# Shaping a minibinder against a bacterial DUF2442 domain-containing protein

The target is a bacterial DUF2442 domain-containing protein, or possibly one domain of it: MNTLTVEKTKLPMILGLKFEGKQIQVKLSDGRILSLPLVWYPKLATASKRQLENFKISPAGYGIHWPELDEDLSVHGFLFPNK

The starting minibinder is: SREFREAIRERRKIFARLIRKLRRQIAGDSPEERQRRAQRFLNFAANELDALAEQEAAKNPEEADEAREMTEELLEEVLEALEELLEELEAADQ

Modelled complex:
């Protein structure tokens, strides 16, 4: 039986992204900068630098969308990559 | 406000697109993995909508209750869509 519950757990917001070498750097509103391997995100790893830089952060800052890649990632996914 | 109602309509469209994408991504997953992914999406939507309602309440305090009601209604729509998604995939596994 499927059970979903609404949980309003506050997560930091995404303030910006940088792409350096084979890494994505995610700047968060709590002051952290996450550096994650691009290889974890196949659509990003195979994209050009121009395509990677063409992203949109969601209005509240909890998500990122790359229109040319049709890729969507979340701050939760960046913080908890195995969940 | 009119701007707020438009923001709600835009969020509804975005969530619908993301739910369709989610369905494709989890179709081959186990029921437990599907549950976790759907729960994460619900939490994402809740956070996005909570921020929108807080922004409206700060700008238009007299409309704060209506804003909260509209965001809660949209979140219930997302919840129902995710529950339907999980049920449909479970049925397809048979």
């Amino acid at each position: 039986m499927n059970t979903l519950t609404v949980e309003k757990t506050k997560l930091p917001m995404i303030l910006g992204l940088k792409f350096e070498g084979k890494q994505i750097q995610v700047k968060l509103s709590d002051g952290r900068i996450l550096s994650l391997p691009l290889v974890w995100y196949p659509k990003l790893a195979t994209a050009s630098k121009r395509q990677l830089e063409n992203f949109k952060i969601s209005p509240a800052g909890y998500g990122i969308h790359w229109p040319e890649l049709d890729e969507d990632l979340s701050v939760h996914g960046f913080l908890f990559p195995n969940k | 406000s009119r701007e707020f109602r438009e923001a709600i309509r835009e969020r509804r469209k975005i969530f619908a697109r993301l739910i369709r994408k989610l369905r494709r991504q989890i179709a081959g997953d186990s029921p437990e993995e599907r549950q976790r992914r759907a729960q994460r999406f619900l939490n994402f939507a809740a956070n996005e909508l909570d921020a929108l309602a807080e922004q409206e309440a700060a700008k238009n305090p007299e409309e704060a209750d209506e804003a909260r009601e509209m965001t809660e209604e949209l979140l219930e729509e997302v919840l129902e869509a995710l529950e339907e998604l999980l049920e449909e995939l479970e049925a397809a596994d048979q």

All structures and binding effects here are model predictions, so experiments might show something different.

## Binder helices 2 and 3

The first variant combines the binder substitutions R40->K, L75->K and E83->D, which leave the predicted hold on the target far looser than at the start. Originally, R40 rests against target H76, L75 covers target V6, and E83 grazes target L4. The variant has no reliable placement. A charged lysine may suit the nonpolar valine poorly, but no substitution can be blamed alone.

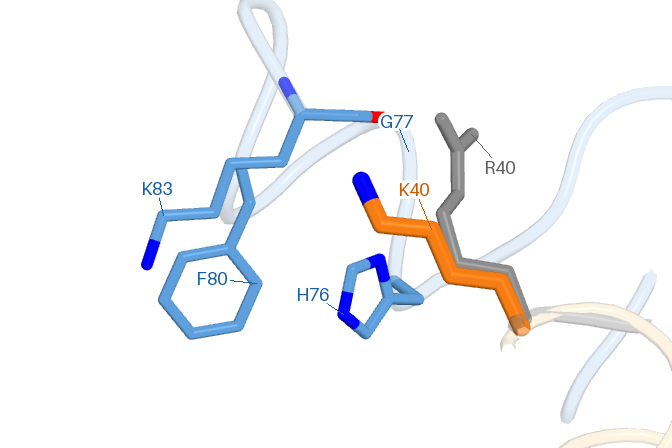
R40->K, laid onto the earlier pose near target H76, G77, F80 and K83, with the old side chain gray, the new one orange and target residues blue. Throughout, dashed lines are the polar contacts of just the one model drawn; the text counts only contacts that most of the models share.

Where N47->T is made, predicted affinity drops steeply. N47 lies against target Y62, and with threonine no dependable complex emerges. Branching next to the backbone may fit this spot, or the helix, poorly.

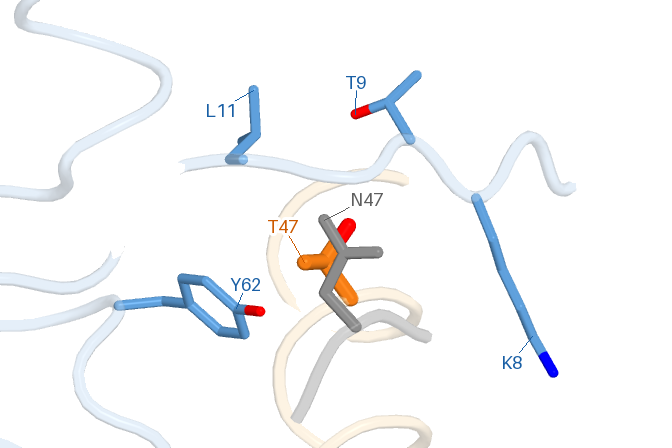
N47->T beside target K8, T9, L11 and Y62.

E54->R is predicted to be about binding-neutral and is not kept. Neither side chain makes a lasting target contact. Binder D50 now meets target K8, but binder R68 also approaches that positive charge, so the effects may cancel.

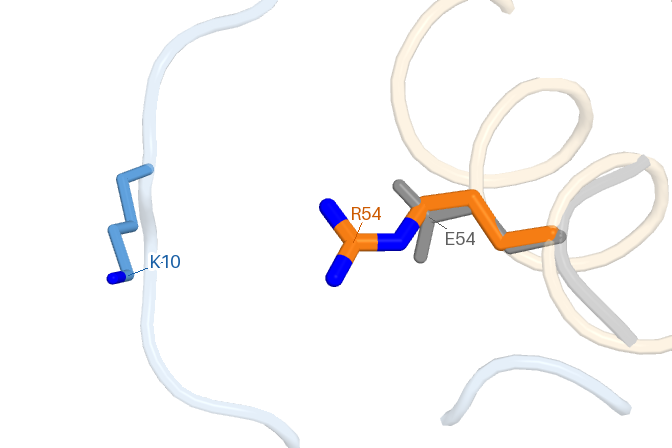
E54->R near target K10.

N47->K leaves the modelled hold much looser. A long, charged side chain replaces the asparagine against target Y62, and the binder's placement becomes uncertain. Together with threonine, this suggests a site selective about shape.

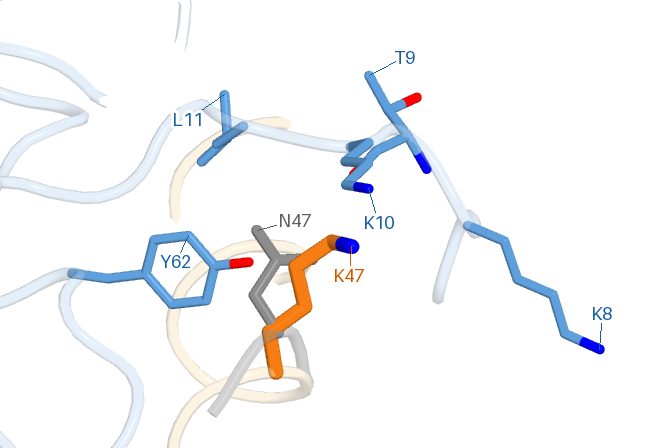
N47->K among target K8, T9, K10, L11 and Y62.

## Around target D72, P59 and Y62

With R17->K, E54->Y and L75->F, computed affinity falls sharply. In the starting design, still the current lead, R17 forms a salt bridge with target D72, E54 has no steady partner, and L75 touches target V6. No trustworthy pose remains to tell whether lysine's shorter reach or the added aromatic bulk matters.

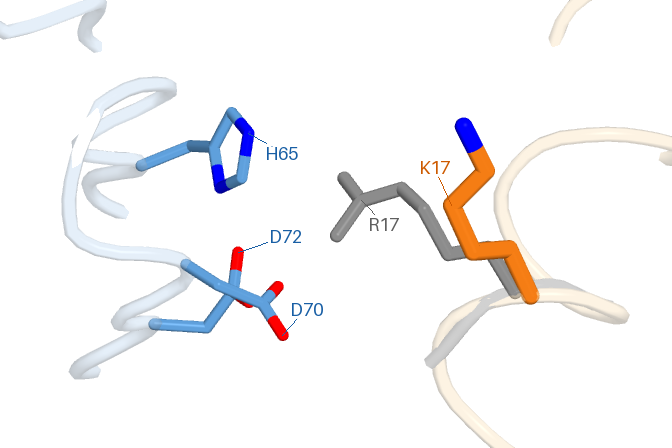
R17->K, laid onto the earlier pose near target H65, D70 and D72.

Together, R11->Y, L18->Q and Q35->R help predicted binding, and this variant becomes the current lead. Y11 retains the contact with target P59, adds one with S58, and hydrogen-bonds to the target's A60 backbone. Q18 offers target D72 a hydrogen bond that leucine's side chain cannot. R35 leans on target N2, giving up a hydrogen bond to the target's T3 backbone.

Elsewhere, binder A7 and E10 reach target P59, and binder R24 replaces K21 in a salt bridge with target D70. Binder R40 and E48 stop resting on target H76 and A60, respectively. Fuller packing around the proline and a polar partner for the aspartate may explain the gain, though neither is isolated.

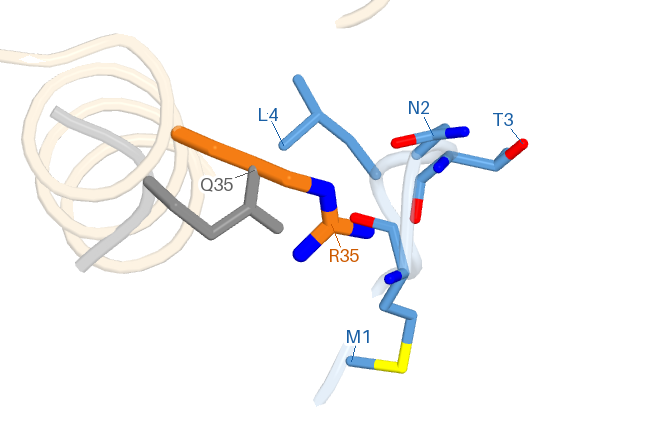
Q35->R beside target M1, N2, T3 and L4.

R36->K, F44->L and E48->R leave the predicted hold far looser than the current lead's. Beforehand, R36 touches target K83, F44 lies across target Y62, G63 and S74, and E48 hydrogen-bonds to target S58 and the Y62 and G63 backbone. The variant cannot be placed with confidence. Arginine cannot accept hydrogen bonds as glutamate does, which is one possible cause.

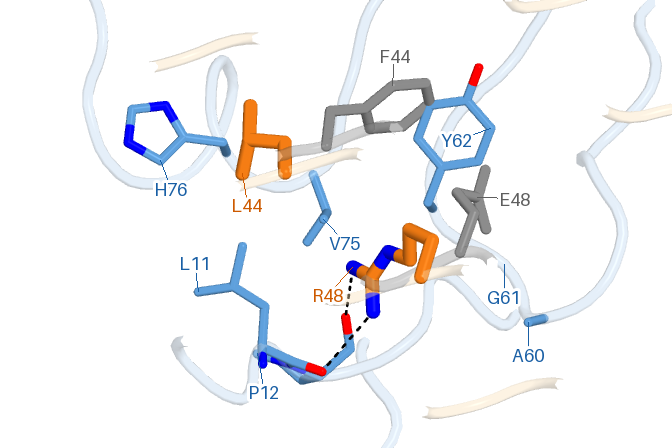
E48->R and F44->L, with target residues including A60, G61, Y62 and H76.

Where Q18->K, R35->Q and R37->K are made, predicted affinity climbs, and all three carry forward. K18 turns the hydrogen bond with target D72 into a salt bridge. The restored Q35 trades contact with target N2 for its original bond to the target's T3 backbone. Position 37 has no steady partner before or after, so the other two are likelier contributors.

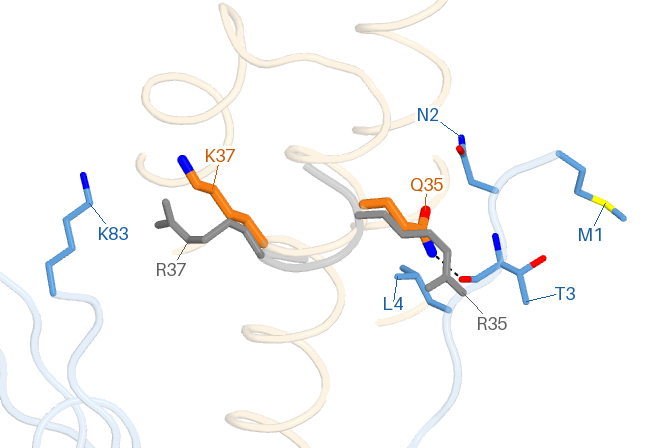
R35->Q and R37->K, with target M1, N2, T3, L4 and K83.

K21->Q, R24->L and A38->G are predicted to hinder binding severely. K21 bridges to target E71 and D72 and bonds to the target's D70 backbone, whereas Q21 only hydrogen-bonds to D72. L24 loses the salt bridge to target D70, and G38 scarcely reaches target L4, which alanine covers. Binder K18 also loses its bridge. Stripping positive charge from opposite this acidic patch probably outweighs any relief of repulsion between binder K21 and target K43.

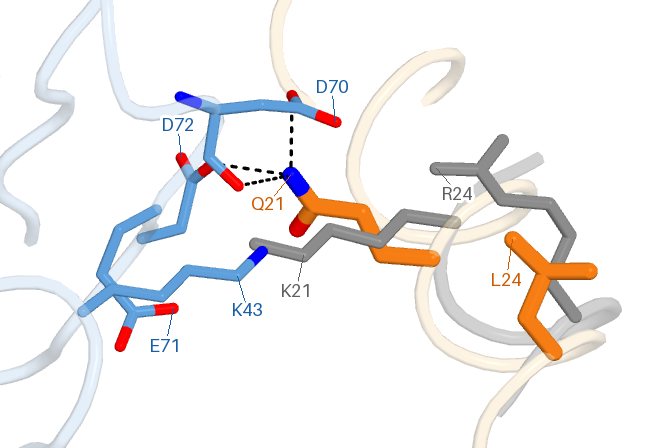
K21->Q and R24->L opposite target K43, D70, E71 and D72.

A46->E, E48->Q and E83->N leave the computed hold much weaker, with no reliable pose. In the current lead, A46 skims target V6, E7 and K8, E48 bonds to target S58 and the nearby backbone, and E83 brushes target L4. Crowding at position 46 or altered hydrogen bonding at 48 could be responsible.

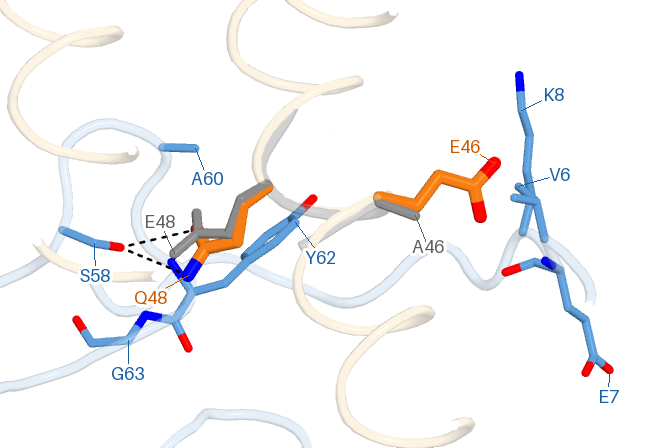
E48->Q and A46->E, with target V6, E7, K8, S58, A60, Y62 and G63.

With F44->L alone, modelled affinity rises, giving a new current lead. Leucine settles against target H76 in place of the ring's contacts with target Y62, G63 and S74. Binder Y11 gains a hydrogen bond to target S58 and packing against A60. Meanwhile, binder K18 goes from bridging to simply touching target D72, L42 leaves target T5, and E48 loses its bond to the target's Y62 backbone.

These mixed changes do not clearly explain the gain. The result does suggest that the earlier loss involving F44->L depends on its companions, E48->R or R36->K.

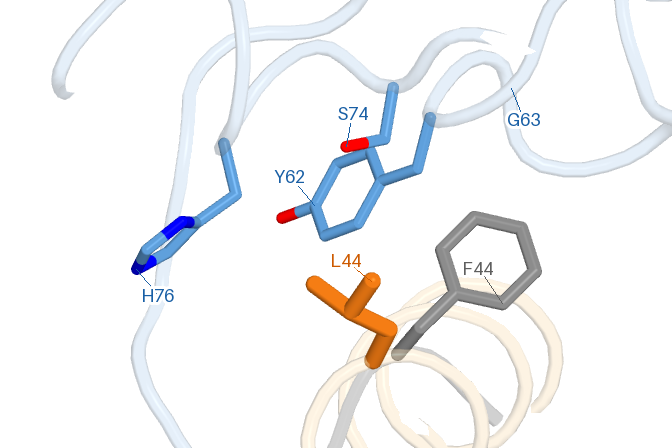
F44->L beside target Y62, G63, S74 and H76.

R24->L by itself greatly hinders predicted binding. The salt bridge to target D70 disappears and leucine finds no partner. Binder K21 switches its bridge from target E71 to D70, and binder N47 and L52 pick up target K8 and P59, without making up the loss. The arginine's charge pairing therefore appears important.

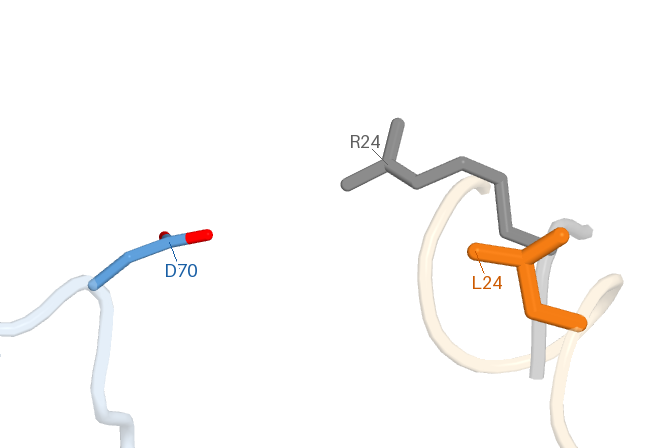
R24->L opposite target D70.

## The target's N-terminal segment and neighbouring loop

I14->R, L79->A and E87->K leave the expected hold far looser. In the current lead, L79 sits against target L4, while I14 and E87 only graze target P59 and N2, respectively. The variant has no dependable placement. Alanine may be too short to cover the leucine, but either charge change could also matter.

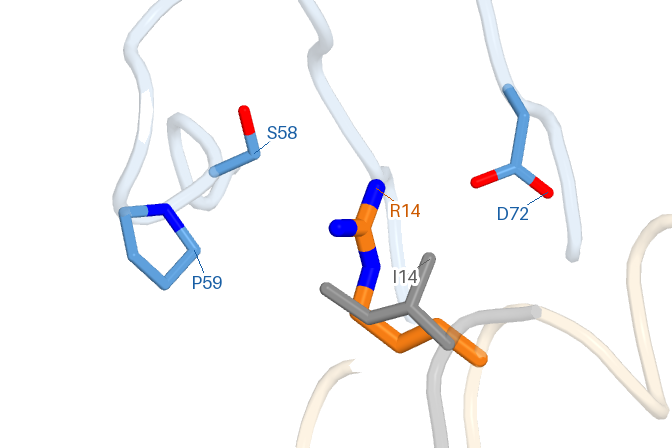
I14->R near target S58, P59 and D72.

Where Q39->H, R40->M and E83->D are made, predicted affinity slips. H39 preserves glutamine's contacts with target L4 and the T5 backbone, while M40 loses a hydrogen bond to the target's K83 backbone. E83 only brushes target N2 and L4, whereas D83 bonds to the backbone of target M1, which binder L82 and L86 now also touch. However, binder Q35 loses its bond to target T3, and N43 and L75 lose packing against target E7 and V6. The gains at the chain's tip seem not to repay these losses.

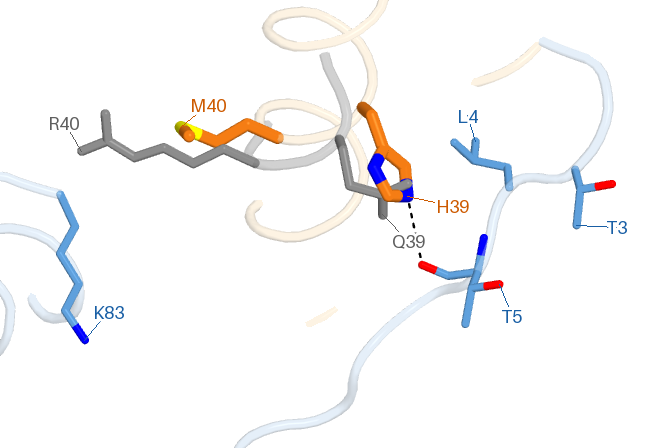
Q39->H and R40->M, with target T3, L4, T5 and K83.

N47->D hinders binding in the prediction. Aspartate keeps asparagine's packing against target T9 and Y62 and its bond to the T9 backbone, and adds contact with target K8, so the contacts do not explain the decline. The neutral amide may simply suit this site better.

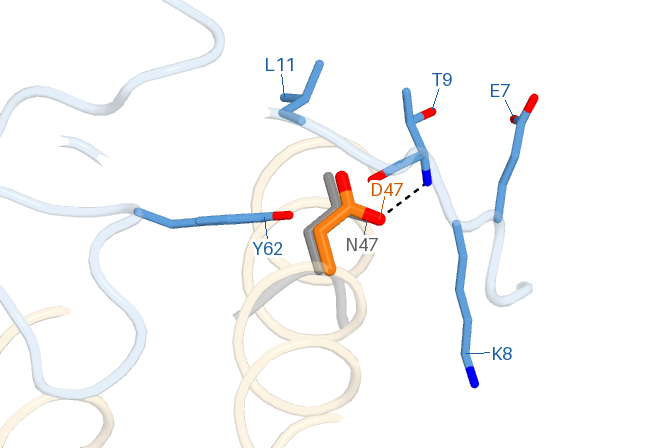
N47->D among target E7, K8, T9, L11 and Y62.

L79->R leaves the predicted hold about as it was, and the current lead stands. Arginine still lies against target L4, plausibly through its nonpolar stem. Binder E83 and E87 gain contacts with target L4 and N2, while binder K21 loses its bridge to target E71 and R40 its bond to target K83.

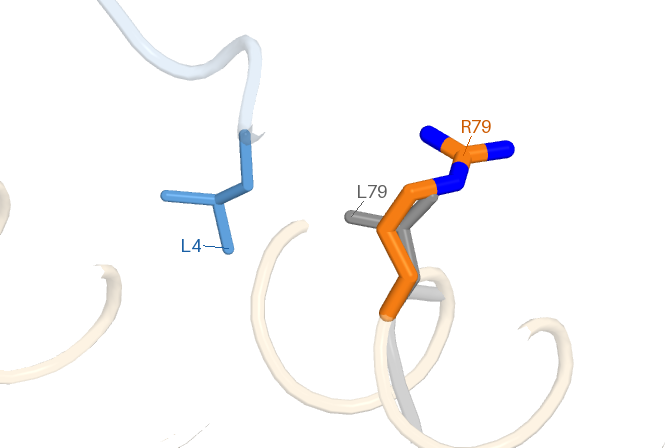
L79->R against target L4.

## The interface as a whole

The best design carries R11->Y, L18->K, R37->K and F44->L, and is predicted to bind far better than the start: SREFREAIREYRKIFARKIRKLRRQIAGDSPEERQRKAQRFLNLAANELDALAEQEAAKNPEEADEAREMTEELLEEVLEALEELLEELEAADQ

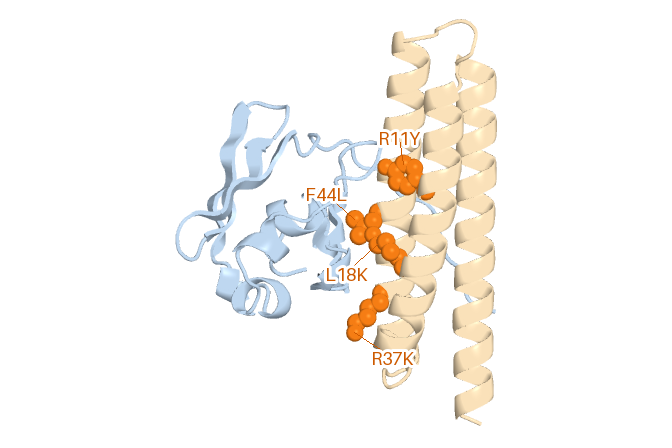
The final complex, with the target pale blue, the binder pale orange and side chains that differ from the start as orange spheres.

The predictions favor positive side chains at binder positions 17, 18, 21 and 24, facing the target's acidic D70, E71 and D72, with the clearest evidence for R24. Around the target's S58 to G63 stretch, they favor binder Y11 for packing and hydrogen bonding and E48 as an acceptor, although both are only changed alongside other positions. Single substitutions support leucine over phenylalanine at binder position 44, and asparagine over threonine, lysine or aspartate at 47.

Along the target's N-terminal segment, the favored design bonds to the backbone through the amides of binder Q35, Q39 and N43. It covers target L4 and V6 with leucines at 42, 75, 79, 82 and 86, of which 79 also tolerates arginine. The predictions argue against removing positive charge opposite the acidic patch or replacing binder N47 and, less certainly, against altering binder E48 or L75 or shortening L79.